The target was an archaeal ribosomal-protein-alanine N-acetyltransferase, possibly a single domain of it. The site spanned a helical face bearing phenylalanine and histidine, neighbouring strands with arginine and isoleucine, and tyrosine-containing loops. The binder was a 113-residue nanobody, numbered sequentially rather than by an antibody scheme. All structures and binding effects were computed, not measured.

Target sequence: MIRKAKMQDLEELCRIEKLCFKRERYSKEFIFHLLESPDIYSFVFEENKRIVGSVIISFHRNTARIISIAVHPSHRKKRIGKKLLDSAEEKAKQSNIRSIVLEVSTENKDAVKFYLSNKYKIAGLIKDYYGAGRDAYRMSKKL

Starting nanobody: QVQLVESGGGLVQPGRSLRLSCAASGYTFDFHFLAWYRQAPGKQRELVASILDFGLKLYADSVKGRFTISRDNGKNTVYLQMNSLKPEDTAVYYCNVKRGKYWGQGTQVTVSS

The two are predicted to dock like this:
Amino acid sequence: MIRKAKMQDLEELCRIEKLCFKRERYSKEFIFHLLESPDIYSFVFEENKRIVGSVIISFHRNTARIISIAVHPSHRKKRIGKKLLDSAEEKAKQSNIRSIVLEVSTENKDAVKFYLSNKYKIAGLIKDYYGAGRDAYRMSKKL
Amino acid sequence: QVQLVESGGGLVQPGRSLRLSCAASGYTFDFHFLAWYRQAPGKQRELVASILDFGLKLYADSVKGRFTISRDNGKNTVYLQMNSLKPEDTAVYYCNVKRGKYWGQGTQVTVSS
């Protein structure tokens, strides 16, 4: 079941980040600050009273940015990622957002395929975004 | 190779101001979330301020209203304007690129009478 994230979810959100983003995970303090901000919107997928997925987005003017989207490794291929992405996009549409952008490692083939299948396009290449030799695609979707 | 260099620290009296700078080389700040952290002796590093790629700014409660984070992507630089400094602001200040996990060497700020 998808719902809005609450500050009480902070520890579980940090757990999902740690499981999904070993090299690039956000700190507990940063996630806390994101949850405090009125310009940040977050949704969680809750199953059996546990958080198994999350999405965090920021809005600015007419553009949204996906800050994080994560699904617990043992719950993948259950369309949780798509449901979270759909919820974020619906909130963006309701907020007069005209486009969504994100960065994803060019090495993360599964994530690239996921966004392409959801009608995101590769809009550019950012060399060394994650460090020397580690590039990112900038991907976008017009809403 | 990526290098972050902090500058602008020093010894100042309470109530005074300092402006910290962090310049990047071998790397562009565009599209990155940038942050200032600080670490006092014997304490864990704590987040002071963040600035997102769209310009959204986030602050720790202890510095709200006194500190301002800003960025100049054309100069590949992030700033921390620190006003109304207090002795408890004494620490080594580090800039950080959130997604890349890059850190500078730090700049010392000492607030003492």

Initially, the binder's CDR1 lay against target Arg65 and Tyr129, CDR2 reached Phe30, His60 and Arg65, and CDR3 met Glu24 and Tyr26.

Round 1 changed Asp53 to Pro and Phe54 to Asp in CDR2, and Arg99 to Leu in CDR3, and the complex was predicted to be more stable. Pro53 still packed against target Arg65, without the former salt bridge. Asp54 lost contact with target Thr63 and Arg65 but gained a backbone hydrogen bond to His60. Leu99 gave up arginine's hydrogen bonds, kept target Glu24 and Tyr26, and added Tyr130, an aromatic setting that plausibly suited leucine. All three mutations were carried forward, their separate contributions unknown.

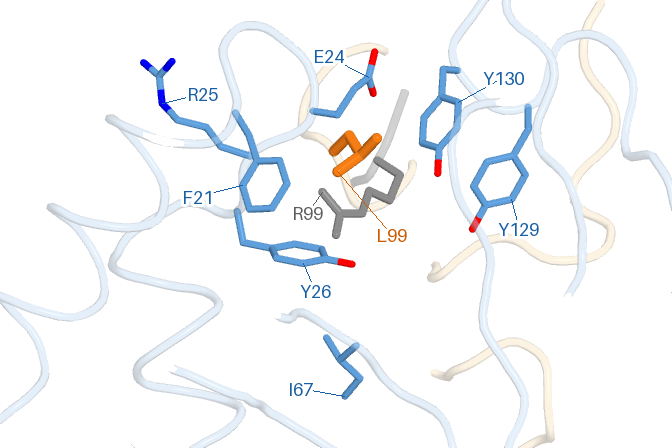
Arg99 to Leu near target Glu24, Tyr26 and Tyr130, with the old side chain gray, the new one orange and target residues blue. Each close-up shows one of several predicted models, with close polar atoms joined by dashes; only those that persist from model to model count as bonds in the text.

Round 2 combined Tyr27 to Arg in CDR1 with Pro53 to Asp and Tyr59 to Ser in CDR2, and predicted binding moved downward. Asp53 did not recover its salt bridge and instead sat near target Glu103, where like charges may have repelled. Arg27 lost tyrosine's glancing contact with target Asp128 and Tyr129, while position 59 remained peripheral. The running best stood.

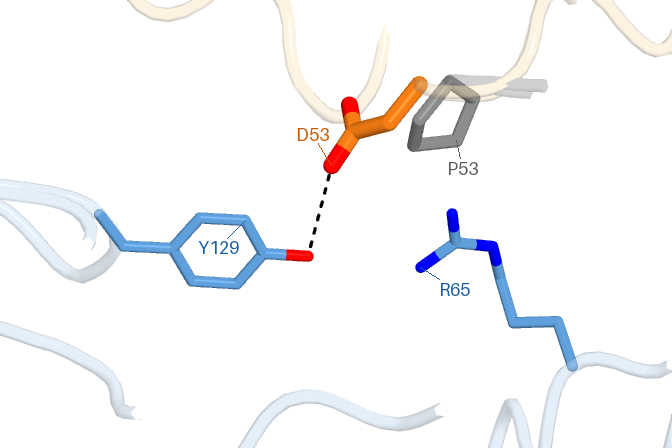
Pro53 to Asp near target Arg65 and Tyr129.

In round 3, after Tyr27 to Phe, Asp54 to Tyr and Leu56 to Thr, modelled binding deteriorated. Tyr54 reached target Arg65 and Val101 and hydrogen-bonded to Arg138, but the shorter Thr56 only grazed Asp39 and His60, and Phe27 remained marginal. The binder shifted, and its Ser50 lost a hydrogen bond to target His33. The new contacts apparently did not compensate, and the variant was dropped.

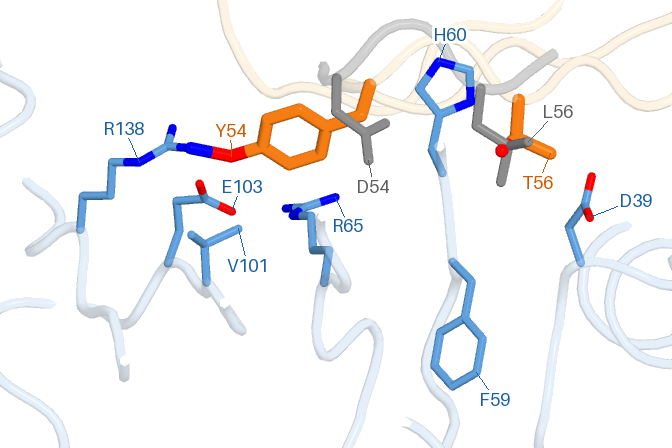
Asp54 to Tyr and Leu56 to Thr near target Asp39, His60, Arg65 and Arg138.

Round 4 assessed Asp54 to Asn, Leu56 to Tyr and Leu58 to Thr, all in CDR2, and computed binding was far weaker than that of the running best. The original residues had touched target His60, Asp39 and His33. The variant could not be placed reliably, so contacts offered no explanation.

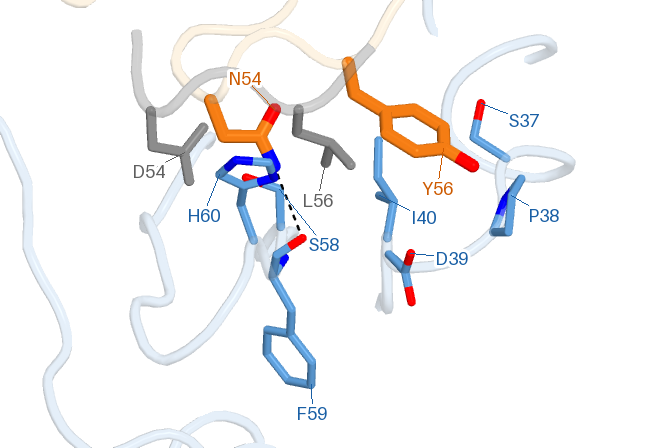
Leu56 to Tyr and Asp54 to Asn with target Asp39, Ile40 and His60.

In round 5, predicted binding with Pro53 to Ile, Asp54 to Trp and Lys98 to Asp trailed the running best by a wide margin. No dependable arrangement emerged. The mutations enlarged two residues beside target Arg65 and His60 and put a carboxylate where lysine had lain against Phe30. Either crowding or the misplaced charge could have contributed.

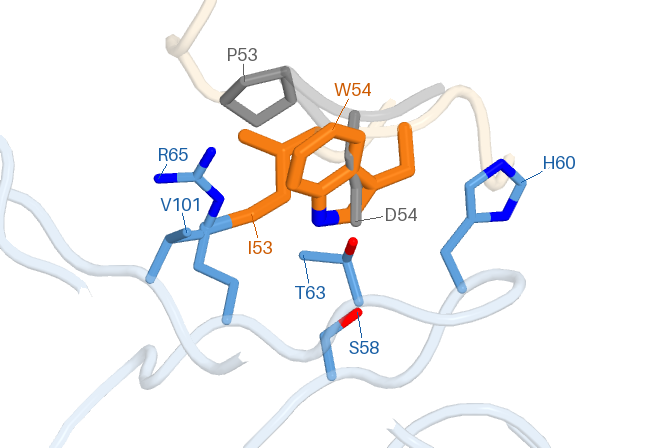
Asp54 to Trp and Pro53 to Ile with target His60, Thr63 and Arg65.

Round 6 changed only Phe31 to Ser in CDR1, which was predicted to make little difference. Serine lost the ring's packing against target Ile126 and Arg138 but kept contact with Tyr129, including the backbone hydrogen bond. The ring therefore seemed dispensable, although Phe31 stayed in the running best.

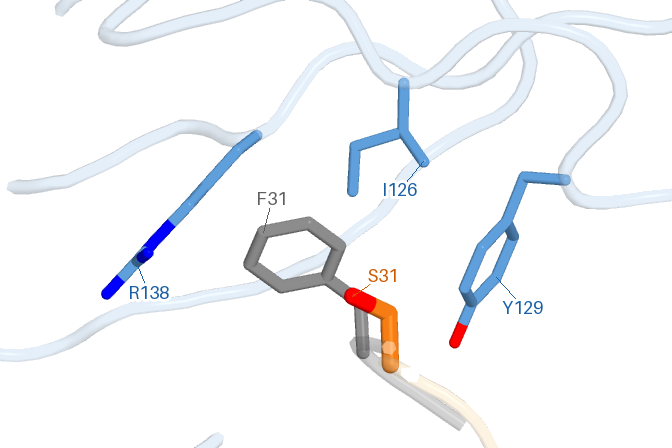
Phe31 to Ser near target Ile126, Tyr129 and Arg138.

With Leu52 to Ala, Asp54 to Lys and Leu56 to Gln in round 7, the complex was expected to be much less stable. Its geometry was too uncertain to interpret. CDR2 had lost two leucines, one resting on target Asp39 and His60, and reversed a charge beside His60, not far from Arg65. Reduced nonpolar surface and repulsion were both possible causes.

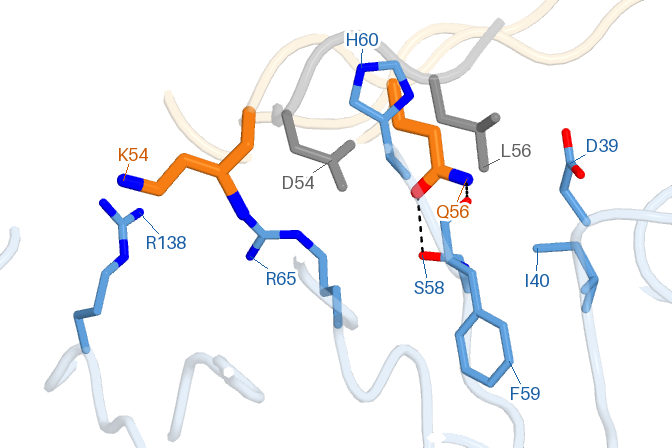
Leu56 to Gln and Asp54 to Lys with target Asp39, His60 and Arg65.

For Phe31 to Ile, Leu56 to Tyr and Tyr59 to Ser in round 8, the predicted direction was sharply downward. Ile31 kept packing on target Ile126 and Tyr129 but lost Arg138 and the backbone hydrogen bond. Tyr56 retained target Asp39 but not His60, Ser59 remained peripheral, and binder Ser50 no longer bonded to target His33. These losses may have added up, and the variant was discarded.

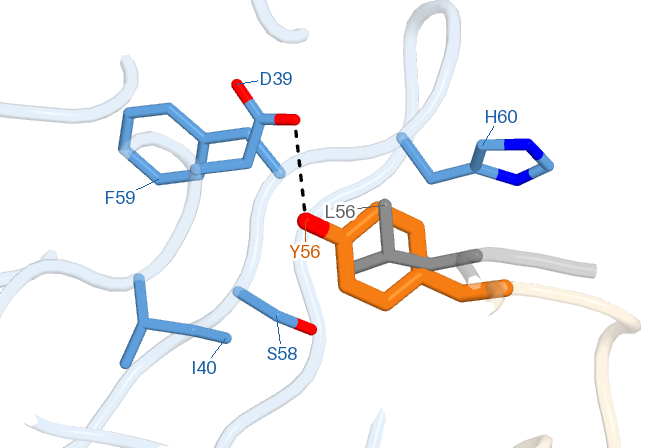
Leu56 to Tyr near target Asp39, Ile40 and His60.

After Phe33 to Leu, Ser50 to Asp and Leu56 to Tyr in round 9, computed binding deteriorated severely, leaving no trustworthy model of the complex. Binder Phe33 had packed against target Phe30, Arg65 and Ile67, and Ser50 had hydrogen-bonded to His33. Burying a charge at position 50 may have been costly, but this was not tested alone.

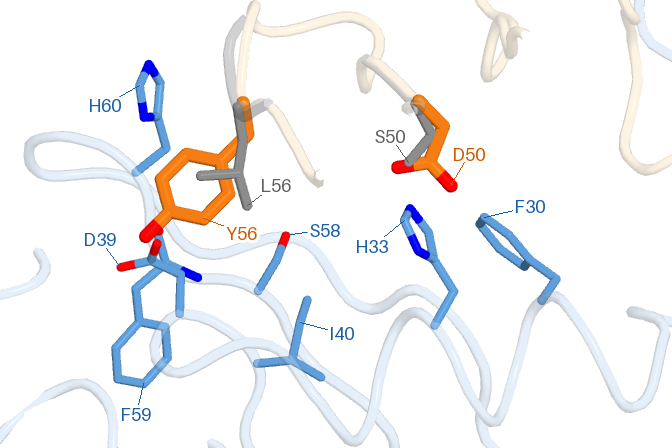
Leu56 to Tyr and Ser50 to Asp, laid onto the earlier design's pose, near target Phe30, His33 and Asp39.

Round 10 assessed Pro53 to Gly alone, and predicted binding was weaker than that of the running best. Glycine scarcely reached target Arg65, and neighbouring Asp54 lost its backbone hydrogen bond to target His60, although some contacts formed elsewhere. Proline probably supplied both a packing surface and a restrained CDR2 backbone, and it was retained.

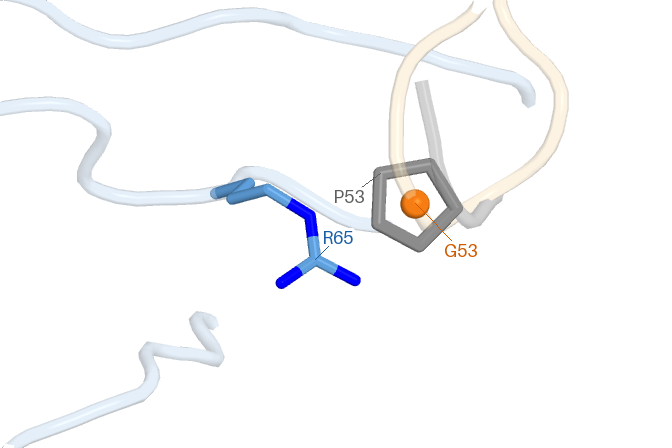
Pro53 to Gly beside target Arg65.

In round 11, modelled binding with Leu56 to Tyr alone resembled that of the running best. Tyrosine left target His60, added Ser37 and Ile40, and hydrogen-bonded to the Asp39 backbone. Binder Ser50 and Leu58 meanwhile moved from target His33 to Phe30. Leu56 was kept, but this even exchange suggested that Tyr56 by itself did not explain rounds 4, 8 and 9.

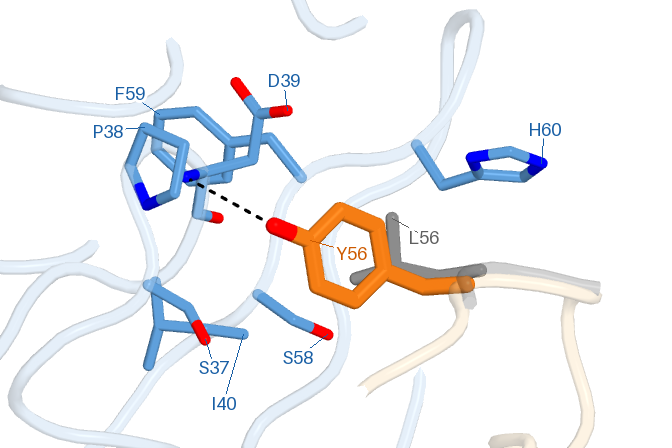
Leu56 to Tyr near target Ser37, Asp39, Ile40 and His60.

Round 12 combined Phe31 to Asp, Gly55 to Ser and Leu56 to Tyr, which were predicted to make binding much weaker. Asp31 formed a salt bridge with target Arg138, and Tyr56 hydrogen-bonded to Asp39. However, Ser55 lost glycine's light contact with target His60, binder Phe33 left target Arg65, and framework Leu47 left target Glu29. Replacing glycine may have strained CDR2, though the contacts did not establish this. The running best was unchanged.

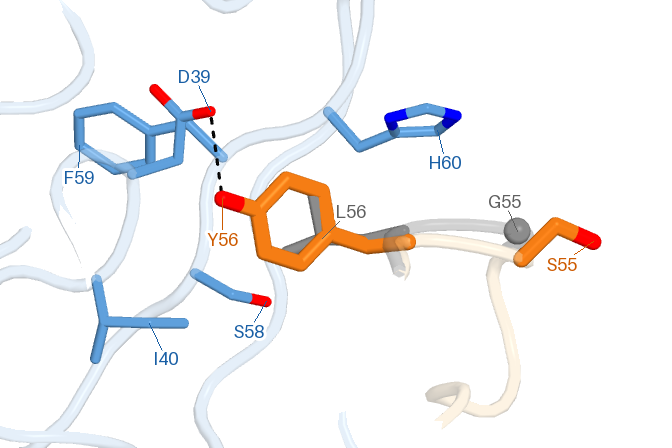
Leu56 to Tyr and Gly55 to Ser near target Asp39, Ile40 and His60.

With Ser50 to Asn, Asp54 to Leu and Leu99 to Ser in round 13, the modelled complex was far less stable. Leu54 added packing on target Thr63, Ala64 and Arg65, but Asn50 exchanged the His33 hydrogen bond for contact with Phe30. Ser99 touched only target Tyr129, abandoning Glu24, Tyr26 and Tyr130. Those losses plausibly outweighed the gains, and the mutations were not kept.

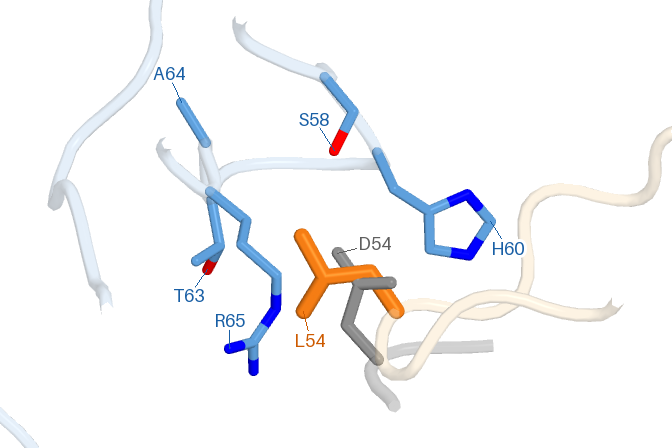
Asp54 to Leu near target His60, Thr63, Ala64 and Arg65.

For Lys98 to Ile alone in round 14, predicted binding moved strongly upward. Lysine had packed only on target Phe30 in the running best, whereas isoleucine engaged both Tyr26 and Phe30. A branched hydrocarbon probably suited these rings better than a charged group, consistent with the Asp98 variant of round 5. Binder Leu58 also reached target Ile40, while Leu47 lost its backbone hydrogen bond to target Glu29. Ile98 was carried forward.

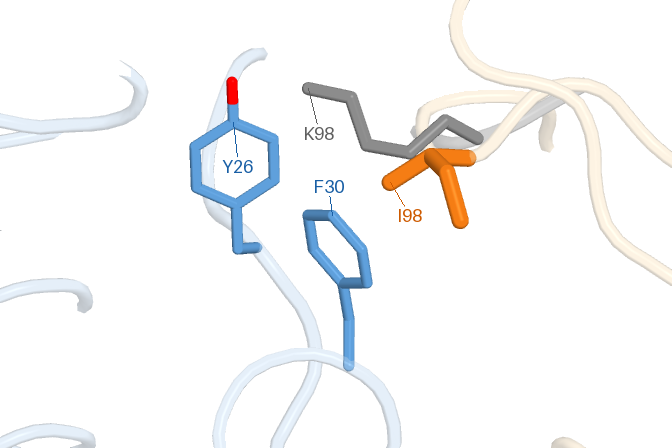
Lys98 to Ile beside target Tyr26 and Phe30.

After Phe33 to Ile, Leu52 to Phe and Gly100 to Thr in round 15, computed binding improved. Ile33 kept target Phe30 but relinquished Arg65 and Ile67, which Phe52 now packed against where leucine had only brushed them. Thr100 gave CDR3 a new contact with target Tyr130. Binder Tyr27 also hydrogen-bonded to the backbone of target Asp128 and Tyr129, and framework Arg45 paired with target Glu29. The mutations were kept together, with none individually credited.

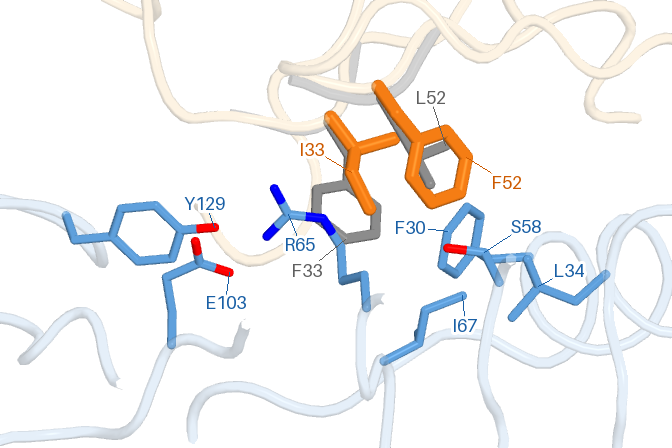
Phe33 to Ile and Leu52 to Phe near target Phe30, Arg65 and Ile67.

The round 15 design, carrying the mutations of rounds 1, 14 and 15, was the best overall. Its interface was confidently modelled, and its predicted binding far exceeded that of the starting nanobody.

Final nanobody: QVQLVESGGGLVQPGRSLRLSCAASGYTFDFHILAWYRQAPGKQRELVASIFPDGLKLYADSVKGRFTISRDNGKNTVYLQMNSLKPEDTAVYYCNVILTKYWGQGTQVTVSS

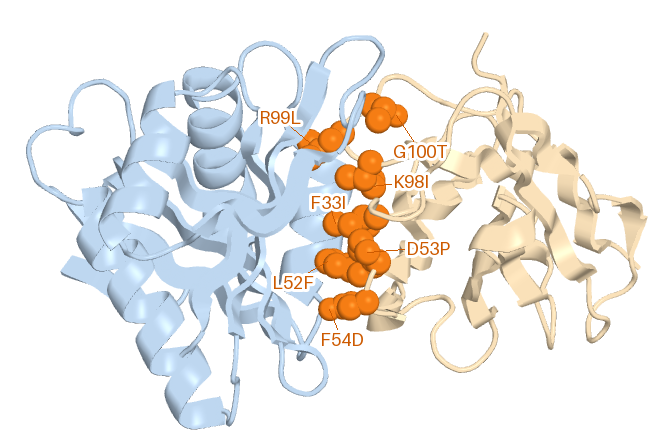
The final complex, with the target pale blue, the binder pale orange and side chains that differ from the start as orange spheres.

For this target, the predictions favored nonpolar side chains against its aromatic residues, most clearly binder Ile98 on Tyr26 and Phe30, with rigid Pro53 against Arg65. Support came only in combination for binder Ile33 on Phe30, Phe52 on Arg65 and Ile67, Leu99 on Tyr26 and Tyr130, Thr100 on Tyr130, and Asp54 at His60. The best design also kept small, polar Ser50 bonded to target His33, and CDR1 hydrogen bonds to the backbone around target Tyr129. Binder position 31 tolerated serine, and position 56 tolerated tyrosine. The predictions disfavored charge at position 98, glycine at 53 and, less certainly, replacing Ser50 or Gly55 or shrinking Leu99. An added salt bridge or extra packing was no guarantee of stronger predicted binding when established contacts were lost.